# Nanobody substitutions against a Streptomyces response regulator

The target was a response regulator transcription factor from an unclassified Streptomyces, possibly a single domain of it.

Target sequence: MDLENGGSGQGGEQFVSMLTPRERQVLNGIKEGYSNRMVGRVLGISECTVKVHLHSIFIKLGATSRTEAVVAGIRSGCISLH

Starting nanobody, numbered sequentially along the chain: QVQLVESGGGLVQAGGSLRLSCAASGSISNIAAVGWYRQAPGKQRELVAVIASDGDTDYADSVEGRSTISSDNAKNTVYLQLSSLKPEDTAVYYCNAGVLDSSGDTFGLKYWGQGTQVTVSS

In silico complex, binder last:
Amino acid sequence: MDLENGGSGQGGEQFVSMLTPRERQVLNGIKEGYSNRMVGRVLGISECTVKVHLHSIFIKLGATSRTEAVVAGIRSGCISLH
Amino acid sequence: QVQLVESGGGLVQAGGSLRLSCAASGSISNIAAVGWYRQAPGKQRELVAVIASDGDTDYADSVEGRSTISSDNAKNTVYLQLSSLKPEDTAVYYCNAGVLDSSGDTFGLKYWGQGTQVTVSS
């Protein structure tokens, strides 16, 4: 792939930094200890929609658990520790 | 801007109860949720309870069954009732408001005051 065939010597892994704004909001809620249901209430979306976002987040970050996703998101700079 | 003022902390014996208050003012129409957090000495801050603007609530396992979060929209105030208090509940308690905005920082946008100290003696 791909579209950034300009060749960046810096080796940025674009797919890790490509969380959508909504995915970052979902991951921030998970980091703060909110349940999927409560994340949905806060964002005005269904719990099912939150689960879809979380699945996408897991794929993008290579995570297999909520805790792993939060850690990976912080390490990659997608969300902040604080 | 949202301003939050916590109150209601104090010294209480184990088994006792306290009601904490979080009064909100300023640009409060954008508040999507209010959370109560606590931080004991030497520990990371942890979520205790949260209430969404639609009135739905959730609780940390450590206080489930011993706490109730509620709101009084006429007073723009969120309450955390703590009962059956234990020495391990000793902490500074903070409230935090989550604000809907376009930045993607809804959950990370926090207004912290000094908090209110809860001390539970054995």

All structures and effects on binding described here were predicted by computer, and none was measured.

## The middle of CDR3 and the acidic face of CDR2

Round 1 combined Ser103Asp and Gly104Asp in the binder's CDR3 and was predicted to leave binding essentially unchanged. Ser103 had only grazed target Arg24, and Gly104 had brushed target Pro21, Arg24, Gln25 and Asn28. Neither aspartate made a lasting contact, and binder Lys110 lost its salt bridge to target Glu32. The starting design remained the parent, the best design so far.

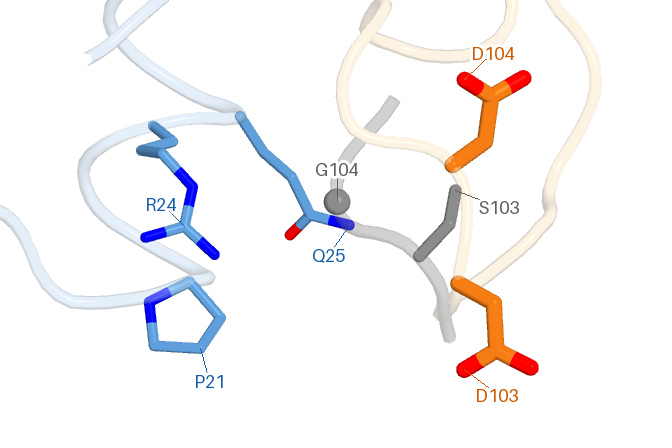
Ser103Asp and Gly104Asp are shown near target Pro21, Arg24 and Gln25, with old side chains in gray, new ones in orange and target residues in blue. In every panel, a dashed line is a polar contact in that particular model; the description keeps to bonds found in a majority of the models.

In round 2, Asp54Trp in CDR2 was expected to reduce affinity. Asp54 had formed a salt bridge with target Arg41, whereas the variant could not be placed reliably on the target. A bulky, neutral indole probably made a poor replacement for a carboxylate facing an arginine. The parent was retained.

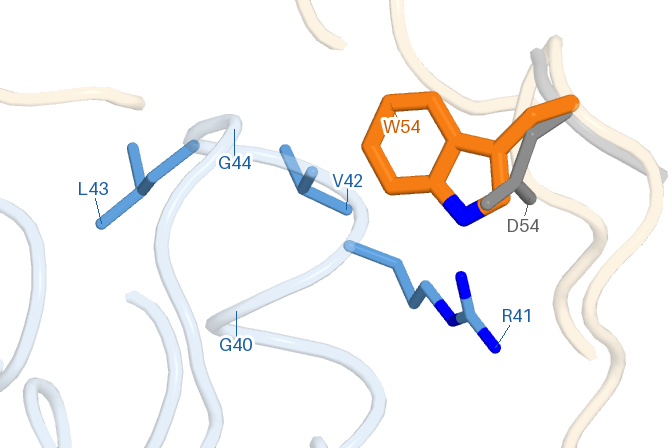
Asp54Trp is shown near target Arg41, Val42 and Leu43, with the variant laid onto the parent's pose.

Round 3 paired Ala52Asn with Asp56Gly, both in CDR2, and came out behind in the prediction. Ala52 had lightly touched target Met38 and Arg41, while Asp56 had rested against both and formed salt bridges with target Arg37 and Arg41. No dependable pose emerged. Loss of the acid was a plausible cause, although the asparagine may have contributed, and neither substitution was kept.

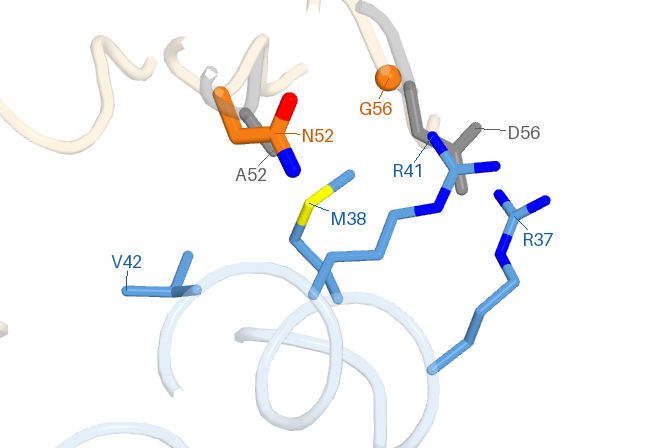
Ala52Asn and Asp56Gly are shown with target Arg37, Met38, Arg41 and Val42.

Asp56Glu in CDR2 and Gly98Leu in CDR3, introduced together in round 4, were predicted to strengthen binding. The longer Glu56 kept the salt bridge to target Arg37 and still lay against Arg41, but gave up the Arg41 salt bridge and the Met38 contact. Leu98 met target Tyr34, where glycine had made no persistent contact. Added nonpolar packing with the negative charge preserved could explain the gain, but the two effects were not separated. This variant became the parent.

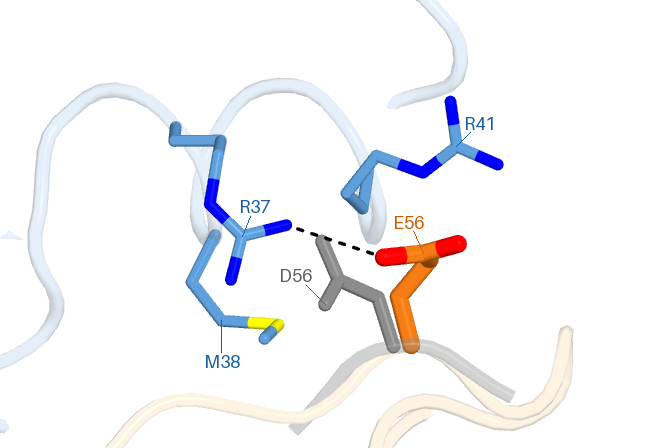
Asp56Glu is shown beside target Arg37, Met38 and Arg41.

In round 5, Asp58Tyr in CDR2 was predicted to destabilize the complex severely. In the parent, Asp58 formed a hydrogen bond with target Ser35 and a salt bridge with Arg37, where a loop leads into a helix. The variant had no reliable binding mode. This polar site appeared to suit a compact carboxylate much better than a large, uncharged ring, and Asp58 stayed.

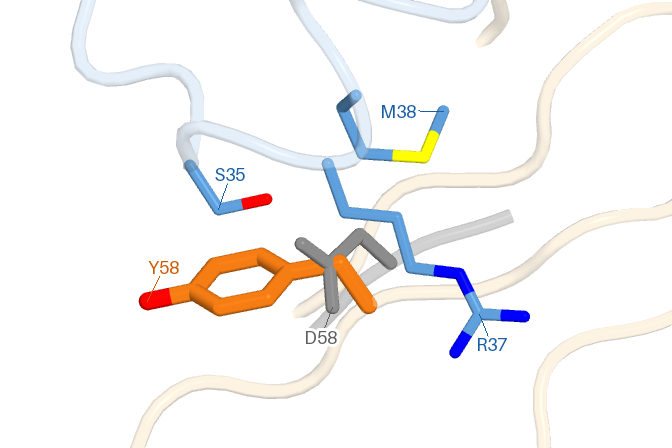
Asp58Tyr is shown with target Ser35, Arg37 and Met38.

## The surface around target Tyr34 and Met38

Round 6 tested Leu98Pro in CDR3, which was expected to enhance affinity. Proline kept the contact with target Tyr34 and also reached Val42. Elsewhere, binder Ala32 met target Val42, binder Ala52 settled against target Arg41, and framework Tyr37 gained a hydrogen bond to target Tyr34. Binder Phe107 lost touch with target Gln25, and the salt bridge from binder Lys110 to target Glu32 disappeared. The compact ring may have let the surfaces fit more closely, or restrained the loop. Pro98 was carried forward.

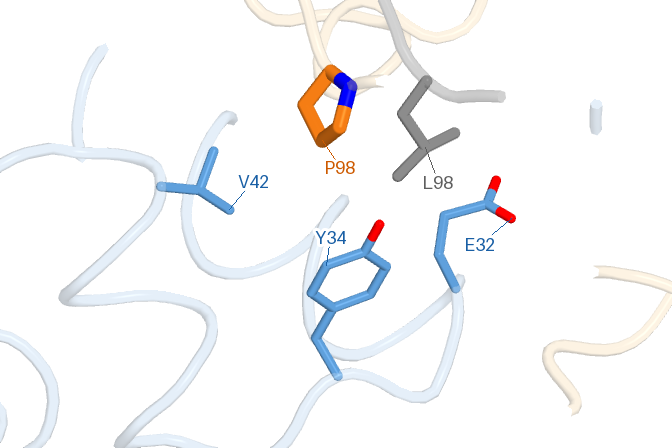
Leu98Pro is shown with target Glu32, Tyr34 and Val42.

Round 7 brought together Asp58Ala in CDR2 and Thr106Leu in CDR3, and the pair fell far behind in the prediction. The variant's position on the target was uncertain. Alanine could not supply the bonds that Asp58 had made to target Ser35 and Arg37, whereas Thr106 had merely skimmed target Asn28. Given round 5, removal of the aspartate was the likelier cause, though it was not tested alone here. Both substitutions were discarded.

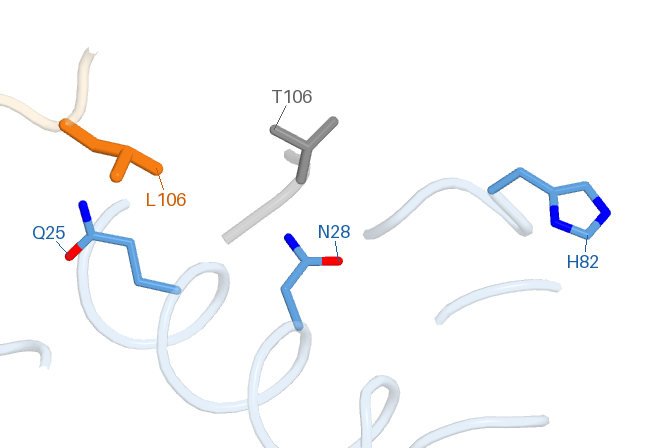
Thr106Leu is shown near target Gln25, Asn28 and His82, with the variant laid onto the parent's pose.

Ala52Tyr, the CDR2 substitution of round 8, was predicted to weaken binding. Tyrosine added target Arg37 to the Met38 and Arg41 contacts of alanine, but the nanobody shifted. Framework Tyr37 and Leu47 and CDR2 Val50 all lost their interactions with target Tyr34. New contacts formed, including a hydrogen bond from binder Asn96 to that tyrosine, but apparently did not compensate. The larger side chain seemed to gain local contact at the expense of the overall fit, and the parent was kept.

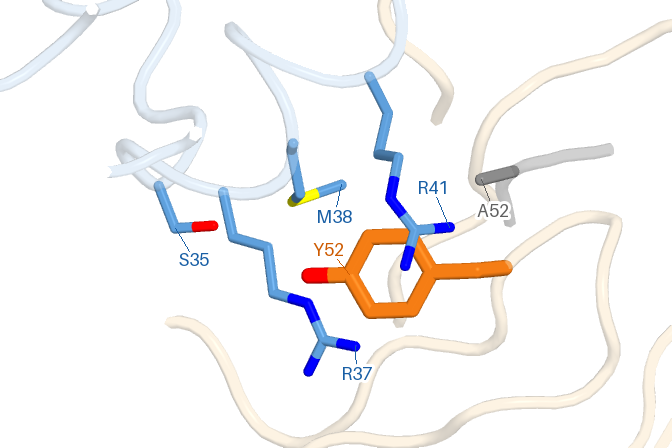
Ala52Tyr is shown with target Ser35, Arg37, Met38 and Arg41.

## CDR3 positions 104 to 110

In round 9, Phe107Gly with Leu109Ile was expected to reduce affinity sharply. Binder Phe107 had lain between two target helices, against Asn28, Gly29, Tyr34, Val39 and Val42. Glycine made only glancing contact with target Asn28, Ser80 and His82, and Ile109 scarcely reached target Glu32, against which Leu109 had rested. The pose changed, bringing binder Leu100 onto target Asn28 and Gly29. Removal of the ring from a largely nonpolar site probably dominated, although Ile109 could have contributed. The pair was not adopted.

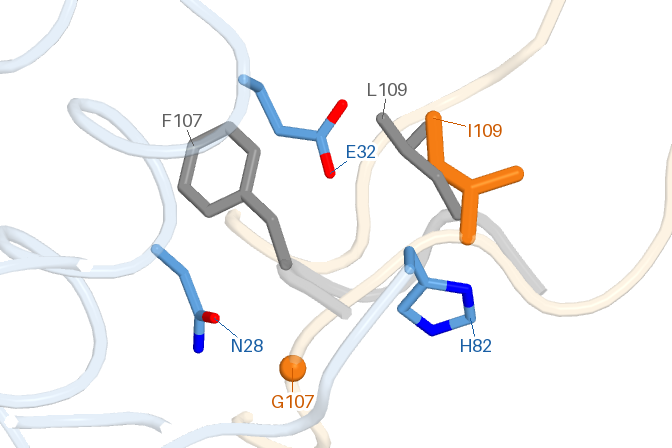
Phe107Gly and Leu109Ile are shown near target Asn28, Glu32 and His82, with the parent laid onto the new pose.

Round 10 combined Glu56Gly in CDR2 with Phe107Arg and was predicted to weaken binding greatly. Gly56 lost the salt bridge to target Arg37 and only brushed Met38 and Arg41. Arg107 left the phenylalanine's site and just reached target His82. In the altered pose, binder Leu100 moved against target Gly29 and Tyr34. With charge pairing and nonpolar packing disrupted at once, the loss could not be assigned to either substitution. The parent was unchanged.

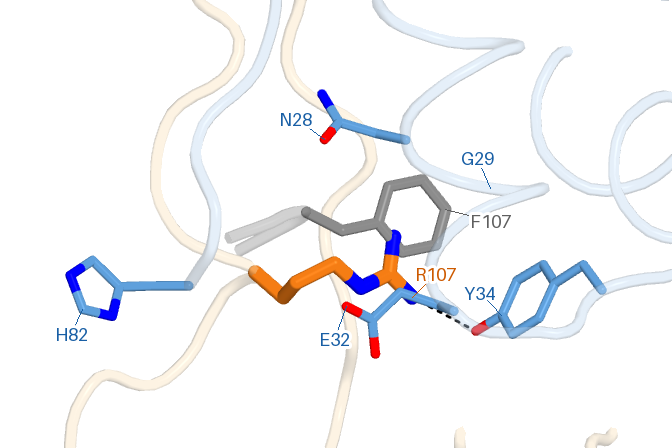
Phe107Arg is shown near target Asn28, Gly29, Glu32, Tyr34 and His82, with the parent laid onto the new pose.

Lys110Ser, in round 11, came out far behind in the prediction. Neither the parent's lysine nor the serine made a persistent contact with the target, so the contacts did not explain the result. An effect on CDR3 shape or on longer-range electrostatics was possible but unproven. Lys110 was retained.

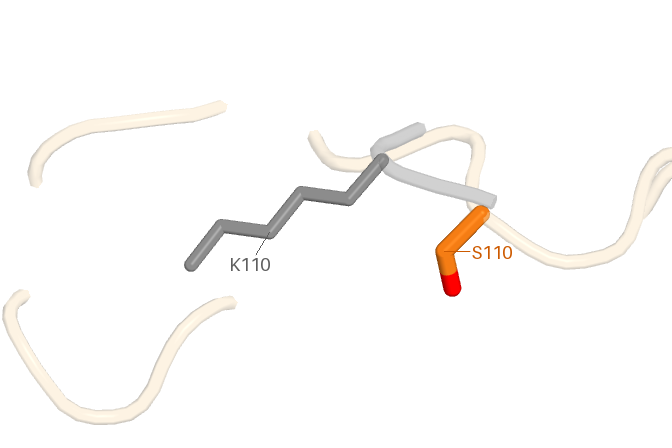
Lys110Ser is shown with no target residue close enough to be drawn.

The round 12 pair, Gly104Ser and Thr106Leu, was predicted to destabilize the complex. Ser104 kept only a faint contact with target Asn28, while Leu106 gained packing against target Gln25, Val42 and Leu43. However, binder Pro98 lost target Tyr34, binder Leu100 lost target Leu43, and binder Asp105 lost its salt bridge to target Arg24. The new nonpolar contacts may have come at the cost of existing ones as the loop adjusted. Neither substitution was carried forward.

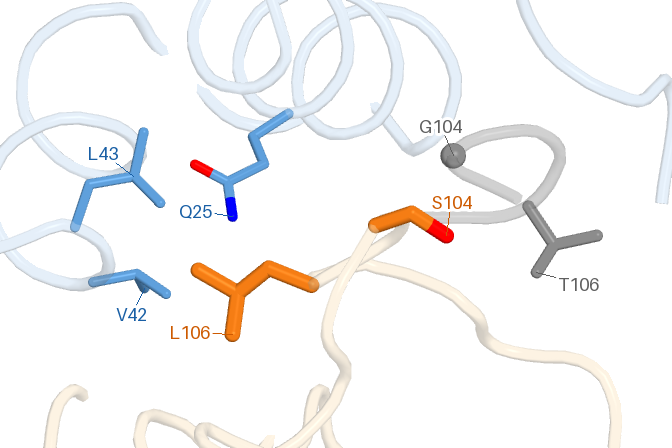
Gly104Ser and Thr106Leu are shown with target Gln25, Val42 and Leu43, with the parent laid onto the new pose.

Round 13 tested Phe107Glu alone, and affinity was expected to drop steeply. No trustworthy pose was obtained. A carboxylate would be costly to bury against target Tyr34, Val39 and Val42 and could not reproduce the broad, flat surface of the ring. The parent was kept.

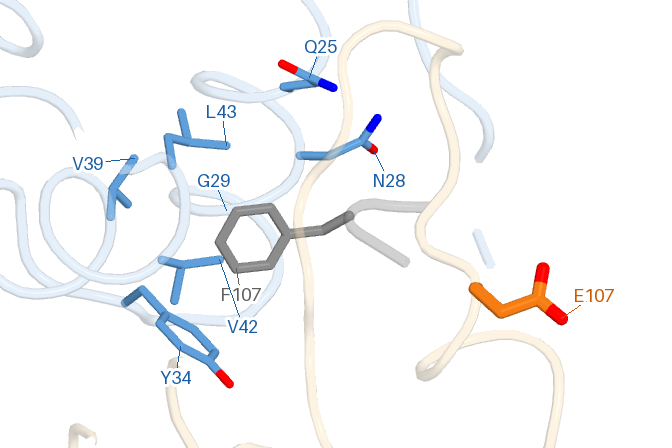
Phe107Glu is shown among target Gln25, Asn28, Gly29, Tyr34, Val39, Val42 and Leu43, with the variant laid onto the parent's pose.

In round 14, Phe107Asn was predicted to weaken binding substantially. Asparagine made no lasting target contact, and the nanobody moved, with its Leu100 again meeting target Asn28 and Gly29. Binder Asp105 lost both its salt bridge to target Arg24 and its backbone hydrogen bond to Asn28. Since asparagine is neutral, unfavorable charge alone could not account for the losses at position 107, and the missing nonpolar bulk was the likelier common cause. Phe107 stayed.

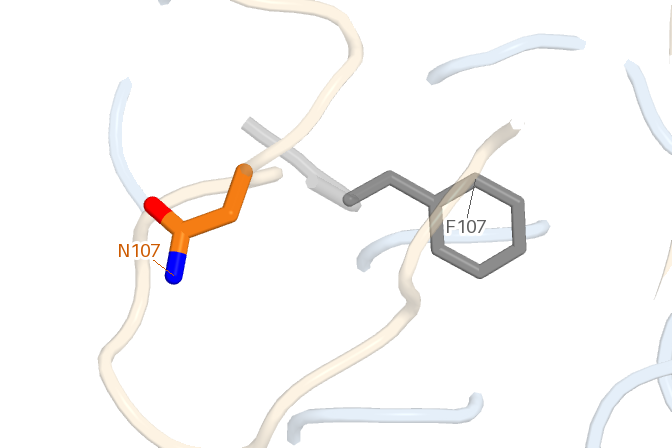
Phe107Asn is shown with the parent laid onto the new pose and no target residue close enough to be drawn.

Gly104Thr and Phe107Ser, combined in round 15, were predicted to destabilize the complex markedly. Thr104 only skimmed target Arg24, Gly77 and Ser80, and Ser107 held no contact. The pose shifted, with the same Asp105 bonds lost as in round 14 and binder Leu100 once more against target Asn28 and Gly29. This resemblance pointed to the missing phenylalanine, without excluding a role for Thr104. The variant was set aside.

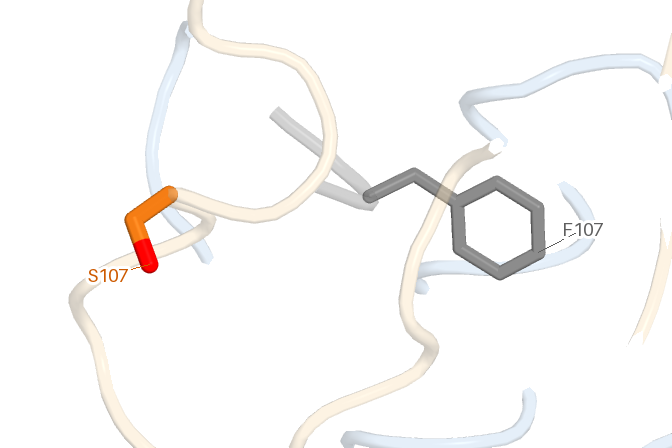
Phe107Ser is shown with the parent laid onto the new pose and no target residue near enough to appear.

## The target helix from Arg37 to Leu43

Round 16 paired Thr57Ile with Asp58Asn in CDR2 and was expected to reduce affinity greatly. Thr57 had made a backbone hydrogen bond to target Arg37, next to the bonds from Asp58 to target Ser35 and Arg37. The variant could not be positioned with any certainty. Isoleucine could in principle keep a backbone bond, whereas asparagine preserves the size of aspartate but not its charge. This suggested that the charge mattered, although the effects were not separated. The parent was retained.

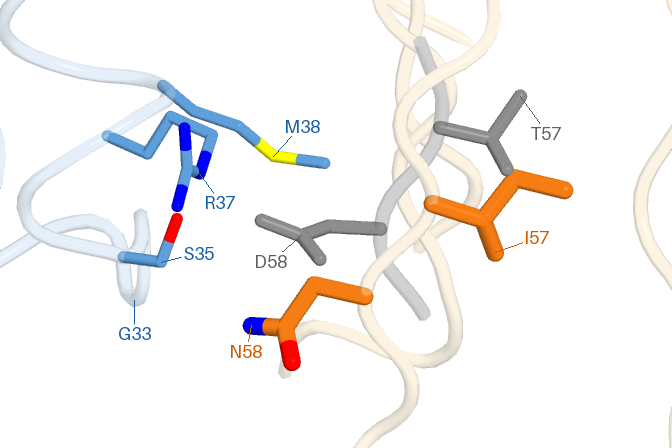
Thr57Ile and Asp58Asn are shown with target Gly33, Ser35, Arg37 and Met38.

In round 17, Pro98Ala and Asp105Leu, both in CDR3, came out ahead in the prediction. Ala98 only lightly touched target Tyr34 and Val42. Leu105 gave up the aspartate's bonds to target Arg24 and Asn28, instead making a backbone hydrogen bond to Gln25 and lying against Val42 and Leu43. Framework Tyr37 switched its hydrogen bond from target Tyr34 to Glu32, and binder Ala32 and Ala52 lost their packing against target Val42 and Arg41, respectively. Covering the nonpolar end of the helix with leucine plausibly outweighed these losses, but neither substitution was tested alone. Both were kept.

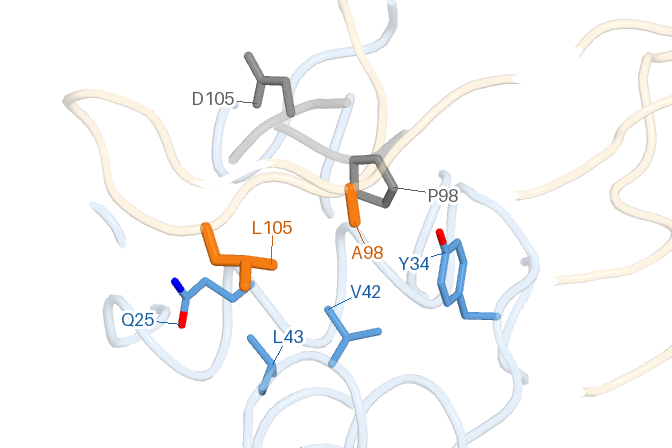
Pro98Ala and Asp105Leu are shown with target Gln25, Tyr34, Val42 and Leu43, with the parent laid onto the new pose.

## The interface as a whole

The round 17 variant was the best overall and differed from the start by Asp56Glu, Gly98Ala and Asp105Leu. It was predicted to bind far more strongly than the starting nanobody, with moderate confidence in the modelled interface.

Final sequence: QVQLVESGGGLVQAGGSLRLSCAASGSISNIAAVGWYRQAPGKQRELVAVIASDGETDYADSVEGRSTISSDNAKNTVYLQLSSLKPEDTAVYYCNAAVLDSSGLTFGLKYWGQGTQVTVSS

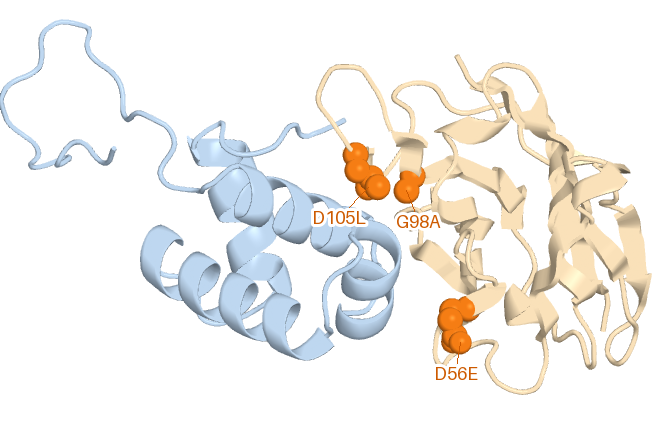
The whole final complex is shown with the target in pale blue, the binder in pale orange and the side chains that differ from the start as orange spheres.

The predictions favored a large nonpolar side chain at binder position 107, where phenylalanine covered target Gly29, Tyr34, Val39, Val42 and Leu43 and reached Gln25 and Asn28. No other hydrophobic residue was tried there. Leu105 extended this coverage over target Val42 and Leu43, although a leucine reaching the same residues from position 106, alongside Ser104, brought no predicted gain. Binder Leu47 and Val50 supplied further nonpolar contact with target Tyr34, and binder Tyr37 hydrogen-bonded to target Glu32.

On the target's basic side, the predictions favored acids in CDR2: Asp54 facing target Arg41, Glu56 facing Arg37 and Arg41, and Asp58 at Ser35, with the Thr57 backbone bonded to Arg37. They also preferred compact residues at binder positions 52 and 98 and, for unclear reasons, lysine over serine at 110. The changes to avoid, as far as these predictions went, were removing a CDR2 carboxylate, adding bulk at position 52, and replacing Phe107 with a small, polar or charged residue.